The target was a YokE-like PH domain-containing protein from Staphylococcus.

Target sequence: MILDRINPDDLFPTEHIETSVLGIMPYQMKDMTKRFEAAYVATNERLILNVDMDGQFYYRNIQFSEIKGIKTIDNALEITFDYGVFTLEESDADKVKAMSEYLHSKI

Starting minibinder sequence: GGGVVPTWLVALLRSFLEDQIRRRLARLKAATGDTEEGRRRRRRIAVAEAERELAELEEYLTPEERRFLMEHARRVIDEAA

Predicted structure:
Amino acid sequence: MILDRINPDDLFPTEHIETSVLGIMPYQMKDMTKRFEAAYVATNERLILNVDMDGQFYYRNIQFSEIKGIKTIDNALEITFDYGVFTLEESDADKVKAMSEYLHSKI
Amino acid sequence: GGGVVPTWLVALLRSFLEDQIRRRLARLKAATGDTEEGRRRRRRIAVAEAERELAELEEYLTPEERRFLMEHARRVIDEAA
Repeated sequence: MILDRINPDDLFPTEHIETSVLGIMPYQMKDMTKRFEAAYVATNERLILNVDMDGQFYYRNIQFSEIKGIKTIDNALEITFDYGVFTLEESDADKVKAMSEYLHSKI
Repeated sequence: GGGVVPTWLVALLRSFLEDQIRRRLARLKAATGDTEEGRRRRRRIAVAEAERELAELEEYLTPEERRFLMEHARRVIDEAA
């Protein structure tokens, strides 16, 4: 699976990708911090979070209305939802900026 | 949300499981028919699959988080089967 892309068969008929950003989503375990590769993919309809957990792929479809906050610091994108805070790190700064700008326009 | 304060992982998995369960049940309905016996079979299959998937993620989840996700999976299965 390619994290910052979407299988066309999984898109709605009028849906297209606007921007995407690949990075690392850290997960704190008892004895260590795991570093999972992840990507946000924004379409005209939704935000999709894709995560690679040691070769097993997971995703979440996110409606723009679920986004309560967006913070950026150069190479990191933090998105706040009612159910938690998701921080993508070690990303391309231009992609972080583009994603932040796009999501702000949709919320 | 719910009775557990979710990590980002729990929130991700909750959404992922719900979507996978609904897709799987739709496919199973086509194969097993729209009868009460078919529904019971679809329910058994989906519950077993959800339990297996969560067992594979055991190292990342507390027992409470696993229970929360499995309760959610059961609710989705009961609704969609």

All structures and binding outcomes described here were computed, and none was checked by experiment.

## Candidate 1: Leu9 and Tyr60

The first candidate changed binder leucine 9 to isoleucine and tyrosine 60 to arginine. It was a far poorer predicted binder than the starting design, which served as the reference, meaning the best design so far.

Leu9, in the binder's first helix, had packed against target Tyr27 and Met53. Tyr60, in the second helix, had rested on target Met29, Lys34, Phe36 and Met53, and hydrogen-bonded to Asp54 and, through its backbone, to Tyr27. The candidate could not be placed reliably on the target. A flexible, charged arginine plausibly suited this largely nonpolar patch poorly, although the two changes could not be separated.

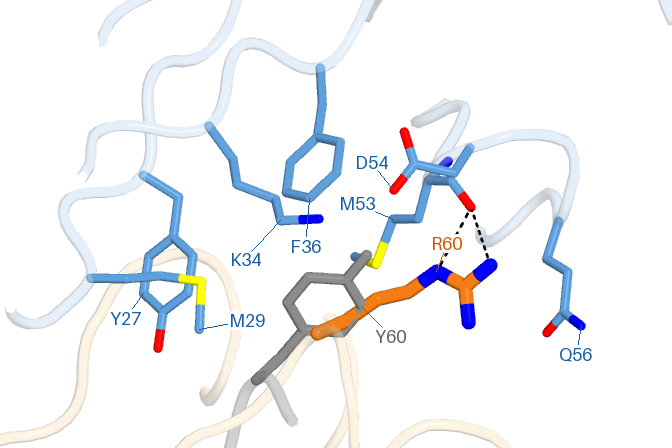
Binder tyrosine 60 to arginine, with the old side chain in gray, the new one in orange, and target residues including Met29, Phe36, Met53 and Asp54 in blue. Dashes in these pictures mark polar contacts in a single prediction; the text follows the consensus of the predictions, so the two can differ.

## Candidate 2: Pro6, Phe16 and Tyr60

Changing binder proline 6 to serine, phenylalanine 16 to leucine and tyrosine 60 to phenylalanine was predicted to destabilize the complex greatly.

Pro6, in the loop before the first helix, had only grazed target Tyr83, while Phe16, within that helix, had lain against target Tyr58 and Tyr59. No dependable binding mode emerged. Leucine removed the ring at position 16, and phenylalanine lacked the hydroxyl that Tyr60 could offer target Asp54. Either loss may have mattered.

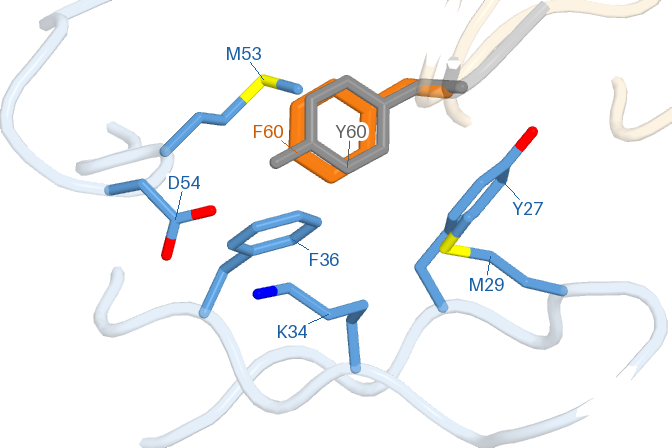
Binder tyrosine 60 to phenylalanine, overlaid on the earlier pose beside target Met29, Phe36, Met53 and Asp54.

## Candidate 3: Trp8 and Gln20

With binder tryptophan 8 changed to valine and glutamine 20 to methionine, predicted binding was much weaker.

Near the start of the first helix, Trp8 had packed against target Met25, Pro26, Tyr27, Phe36, Val51 and Phe86, and hydrogen-bonded to the Pro26 backbone. Further along, Gln20 had hydrogen-bonded to target Tyr59. The candidate's position on the target was left uncertain. Valine is too small to replace an indole ring and has no side-chain donor, making it the likelier culprit, though methionine also gave up a polar group.

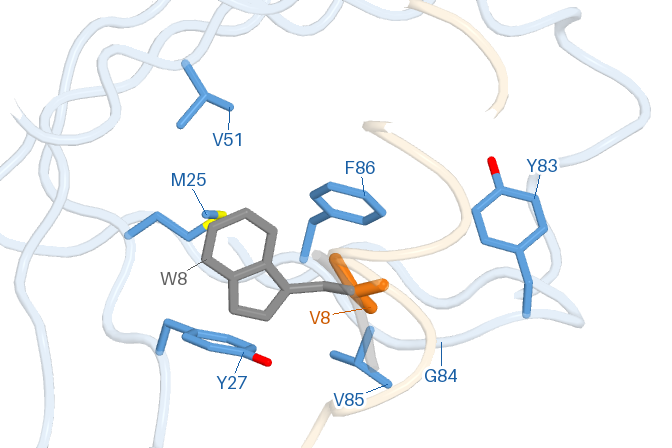
Binder tryptophan 8 to valine, among target residues including Met25, Tyr27, Val51 and Phe86.

## Candidate 4: Asp19

A single change in the binder's first helix, aspartate 19 to tryptophan, scored below the reference.

Asp19 had both packed against and hydrogen-bonded to target Tyr59, whereas tryptophan hardly reached it. Binder Gln20 also lost its hydrogen bond to Tyr59, and binder Leu12 lost contact with target Arg60. This spot seemed to suit a small hydrogen-bond acceptor better than a bulky ring.

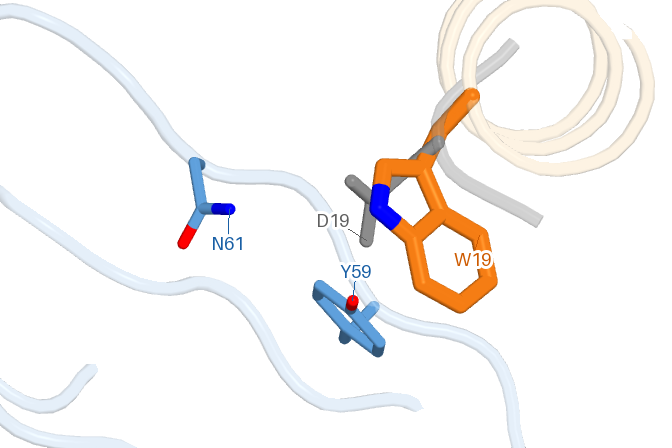
Binder aspartate 19 to tryptophan, near target Tyr59 and Asn61.

## Candidate 5: Leu12 and Tyr60

This candidate combined binder leucine 12 to alanine with tyrosine 60 to phenylalanine, and it underperformed badly in silico.

From the first helix, Leu12 had reached target Val51, Tyr58, Tyr59 and Arg60. The modelling gave no trustworthy arrangement of the new complex. Alanine probably left a gap in this packing, but the Tyr60 hydroxyl was missing too, so the cause remained ambiguous.

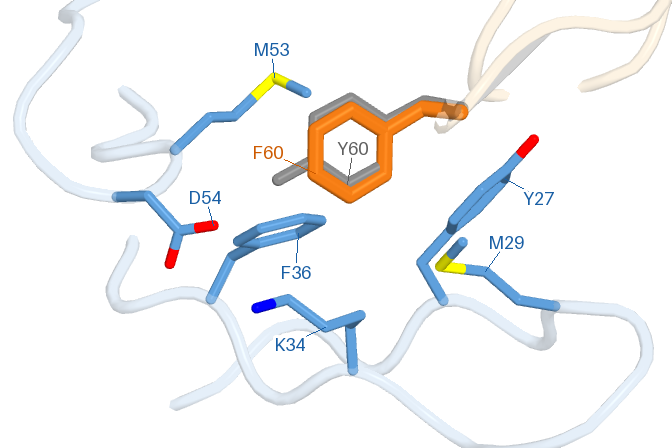
Binder tyrosine 60 to phenylalanine, superimposed on the earlier pose with target Tyr27, Phe36, Met53 and Asp54.

## Candidate 6: Ala11 and Tyr60

Binder alanine 11 to glutamate, together with tyrosine 60 to lysine, gave a much poorer predicted binder.

Ala11, in the first helix, had sat against target Tyr83 and made a backbone hydrogen bond to target Arg60. The candidate could not be docked with confidence. Glutamate may have crowded a site that held only a methyl group, while lysine replaced a ring with a positive charge near target Lys34.

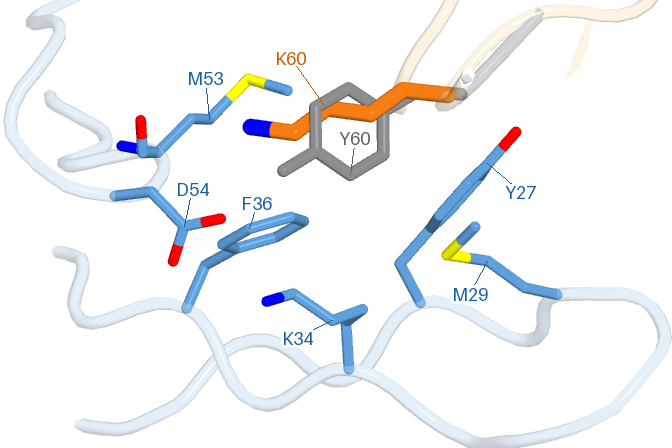
Binder tyrosine 60 to lysine, laid onto the earlier pose near target Lys34, Phe36, Met53 and Asp54.

## Candidate 7: Leu9 and Glu56

Predicted binding was stronger after changing binder leucine 9 to valine and glutamate 56 to asparagine. Both changes were carried into the new reference.

The shorter Val9 kept its contact with target Tyr27 but not with Met53. Position 56, in the second helix, had no consistent target contact before or after. Binder Ala11 lost its backbone hydrogen bond to target Arg60, and binder Tyr60 lost contact with target Lys34. These losses did not explain the gain.

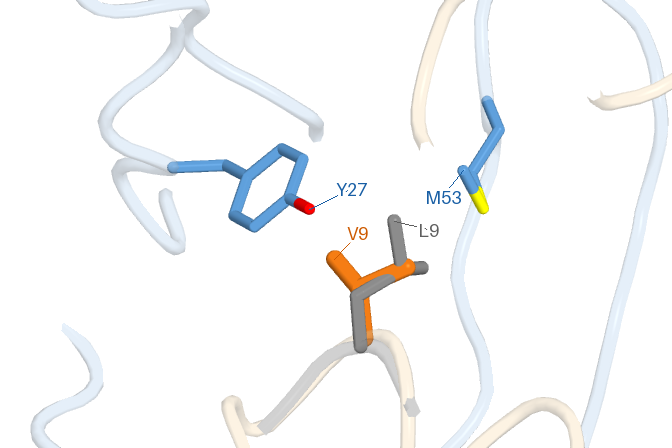
Binder leucine 9 to valine, beside target Tyr27 and Met53.

## Candidate 8: Val9 and Phe16

A candidate with binder valine 9 to isoleucine and phenylalanine 16 to histidine scored far below the new reference.

Ile9 reached target Met53 as well as Tyr27. His16 kept the packing on target Tyr58 and Tyr59 and added hydrogen bonds to the Tyr59 backbone, while binder Gln20 lost its bond to that residue. The added contacts made the size of the drop hard to explain. Perhaps the smaller, more polar histidine ring suited the tyrosines less well, but neither change was tested alone.

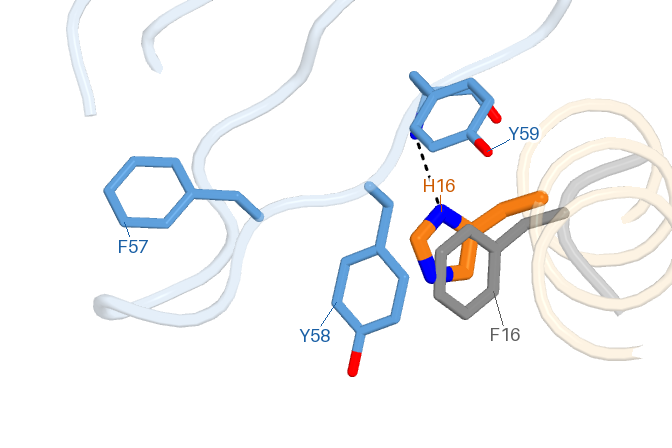
Binder phenylalanine 16 to histidine, next to target Phe57, Tyr58 and Tyr59.

## Candidate 9: Tyr60

On its own, binder tyrosine 60 to asparagine was predicted to destabilize the complex severely.

In the reference, Tyr60 had covered target Met29, Phe36 and Met53 and bonded to Tyr27 and Asp54. With asparagine, no credible placement was found, and this time the position alone was responsible. Asparagine offered a polar group without a ring, and phenylalanine had earlier offered a ring without a polar group. The site probably needed both, although phenylalanine had only been tried alongside other changes.

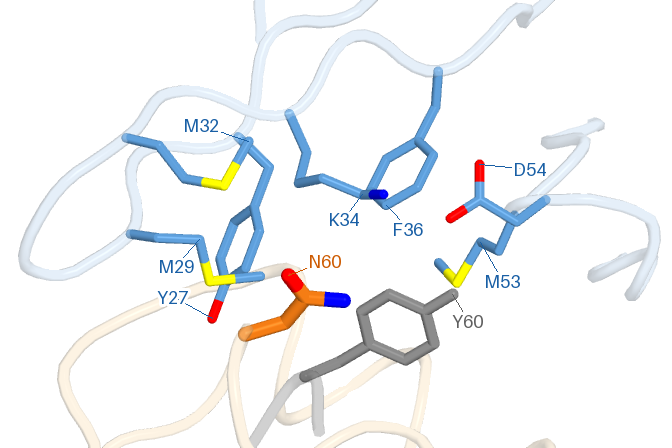
Binder tyrosine 60 to asparagine, among target residues including Met29, Phe36, Met53 and Asp54.

## Candidate 10: Leu57

Changing leucine 57 to alanine in the binder's second helix produced a better predicted binder, which became the reference.

Leu57 had packed against target Tyr58, which alanine only brushed. A hydrogen bond from binder Glu53 to Tyr58 also disappeared. The smaller side chain may have relieved crowding around that ring, but the contacts themselves offered no explanation.

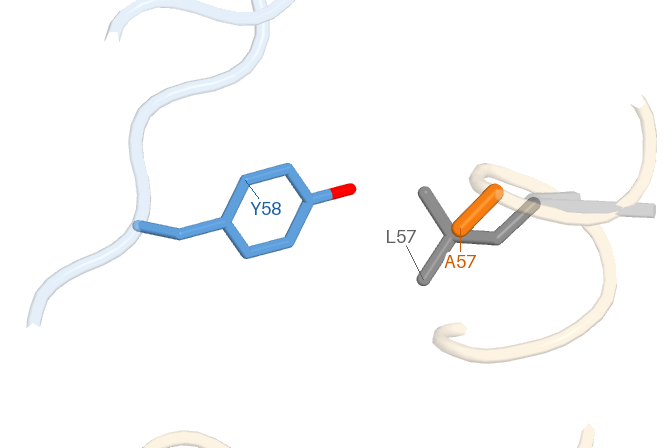
Binder leucine 57 to alanine, beside target Tyr58.

## Candidate 11: Val9 and Glu59

Binder valine 9 to phenylalanine, paired with glutamate 59 to histidine, underperformed the reference in silico.

Val9 by now touched both target Tyr27 and Met53, and phenylalanine extended this to Tyr58. In the second helix, Glu59 had sat near the similarly charged target Asp54, while histidine lightly touched target Met29. Binder Tyr60 gained packing on target Tyr27, but binder Ala11 lost it on target Phe86. Removing a likely repulsion should have helped, so the bulk of Phe9 may have disturbed the fit, though this was not isolated.

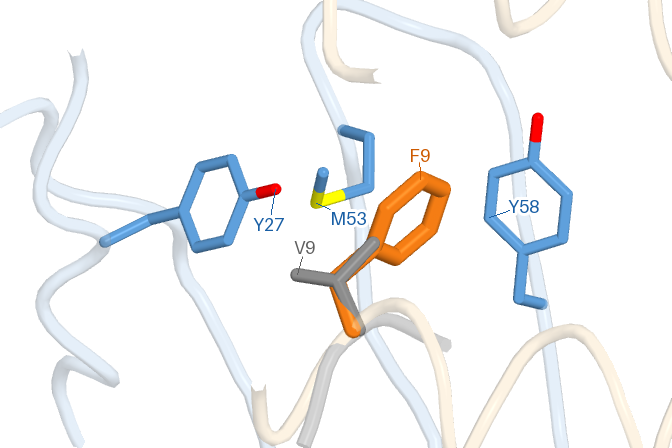
Binder valine 9 to phenylalanine, with target Tyr27, Met53 and Tyr58.

## Candidate 12: Thr7

Changing threonine 7 to asparagine in the binder's opening loop left predicted binding about the same, and the reference was kept.

Both residues packed against target Tyr27. The position apparently accepted either small polar side chain.

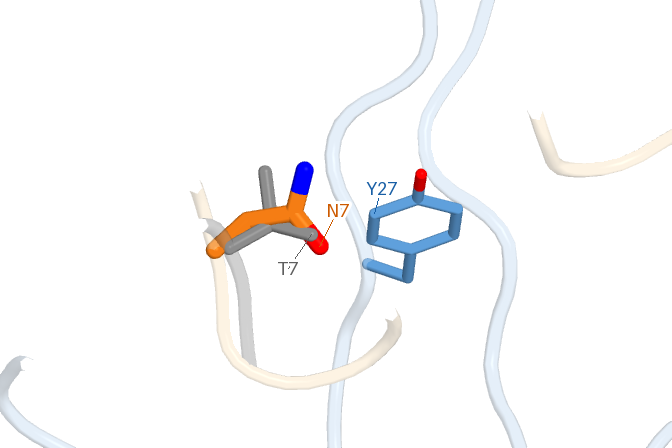
Binder threonine 7 to asparagine, against target Tyr27.

## Candidate 13: Ser15 and Ala55

Together, binder serine 15 to glycine and alanine 55 to serine were predicted to stabilize the complex, and both entered the reference.

Ser15, in the first helix, had packed against target Arg60, whereas glycine only skimmed Arg60 and Tyr59. Position 55, in the second helix, had no lasting target contact in either form. Binder Ala11 regained its backbone hydrogen bond to target Arg60, and binder Leu12 reached target Leu49, although binder Arg14 now approached the positive charge of Arg60. Losing the serine side chain may have let the helix settle closer, but a contribution from Ser55 could not be excluded.

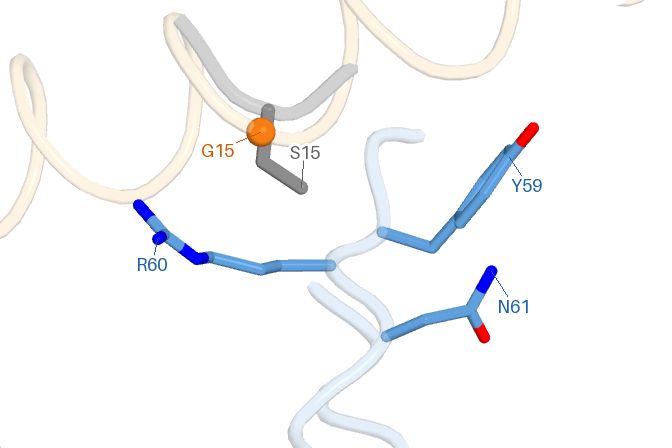
Binder serine 15 to glycine, near target Tyr59, Arg60 and Asn61.

## Candidate 14: Leu12 and Gly15

Predicted binding was far weaker when binder leucine 12 was changed to asparagine and glycine 15 back to serine.

Leu12 had nestled among target Leu49, Val51, Tyr58 and Tyr59, while Gly15 made only glancing contact. The candidate had no well-defined position on the target. Since earlier references had accommodated Ser15, the polar asparagine in a hydrophobic site was the more probable cause, consistent with the result for alanine at position 12.

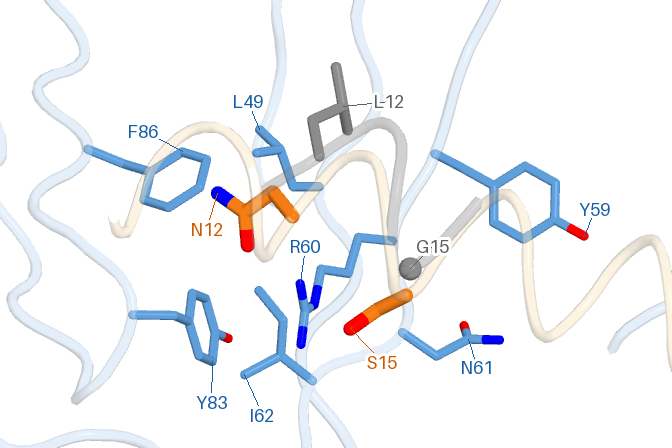
Binder leucine 12 to asparagine and glycine 15 to serine, overlaid on the earlier pose near target Leu49, Tyr59, Arg60 and Phe86.

## Candidate 15: Pro6, Arg14 and Glu53

A candidate with binder proline 6 to isoleucine, arginine 14 to lysine and glutamate 53 to isoleucine outperformed the reference in silico and replaced it.

Where Pro6 had grazed target Tyr83, Ile6 packed against it and formed a hydrogen bond between the two backbones. Unlike proline, isoleucine has a backbone NH to donate. Lys14 made only faint contact with target Arg60, possibly easing the repulsion from Arg14. Position 53, in the second helix, lost its slight contact with target Tyr58, and binder Phe16 gained a backbone-to-backbone bond with target Tyr59. The gain could not be assigned to any one change.

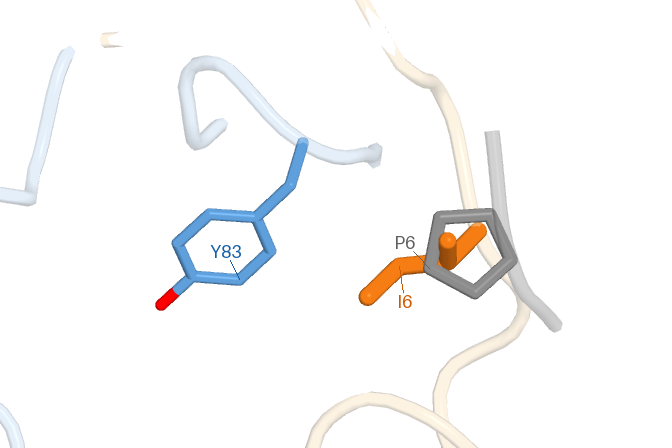
Binder proline 6 to isoleucine, beside target Tyr83.

## Candidate 16: Ile6, Phe16 and Arg23

Changing binder isoleucine 6 to leucine, phenylalanine 16 to leucine and arginine 23 to methionine gave a far poorer predicted binder.

Leu6 kept the backbone bond to target Tyr83 but lost the packing. Leu16 still touched target Tyr58 and Tyr59 but lost the backbone bond to Tyr59. Arg23, in the first helix, had formed a salt bridge with target Asp10, which neutral methionine could not make, and Met23 scarcely touched Tyr59. New packing of binder Leu12 on target Arg60 and binder Ala57 on target Tyr58 evidently did not compensate. Each changed position had lost an interaction, so any could have contributed.

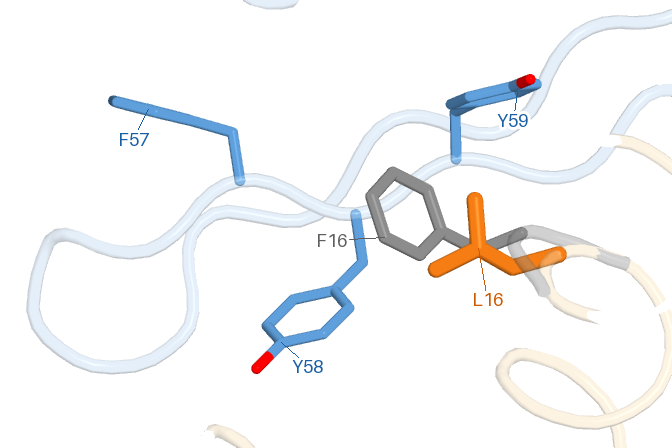
Binder phenylalanine 16 to leucine, alongside target Phe57, Tyr58 and Tyr59.

## The resulting design

Candidate 15 was the best overall and a far better predicted binder than the start, with a confidently modelled interface. It carried Ile6, Val9, Lys14, Gly15, Ile53, Ser55, Asn56 and Ala57.

Final sequence: GGGVVITWVVALLKGFLEDQIRRRLARLKAATGDTEEGRRRRRRIAVAEAERILSNAEEYLTPEERRFLMEHARRVIDEAA

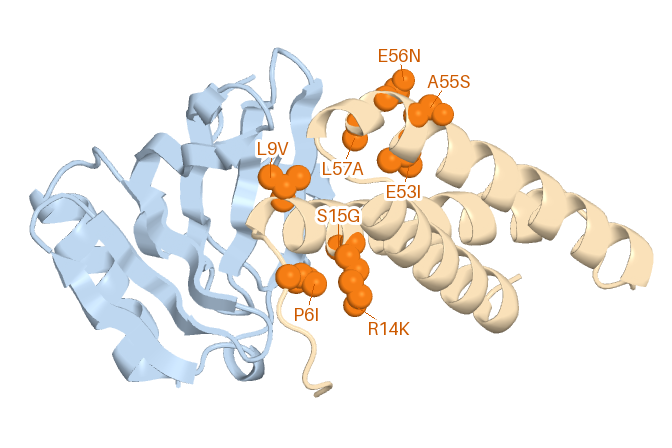
The final complex, with the target in pale blue, the binder in pale orange, and side chains that differ from the start as orange spheres.

## What the target asked of a binder

The predictions favored a helix laid across the target's largely hydrophobic strands. Binder Trp8 supplied a large ring and a hydrogen bond near target Pro26, Tyr27 and Phe86. Leu12 supplied a nonpolar chain at target Leu49 and Val51, while Leu13 met target Tyr58 and Phe16 lay on Tyr58 and Tyr59. From the second helix, Tyr60 brought a ring to target Met29, Phe36 and Met53, and a hydrogen bond to Asp54. Among these binder positions, only Tyr60 was tested in isolation.

Around this core, the predictions favored polar partners for target Tyr59 at binder positions 19 and 20, a positive residue at 23 for target Asp10, and isoleucine at 6 against target Tyr83. The best design had small side chains at 9, 11, 15 and 57, with the clearest evidence at 57.

The predictions argued against replacing binder Tyr60, shrinking Trp8 or Phe16, making position 12 small or polar, and adding bulk at 19 or possibly 9. Extra contacts alone did not ensure stronger predicted binding.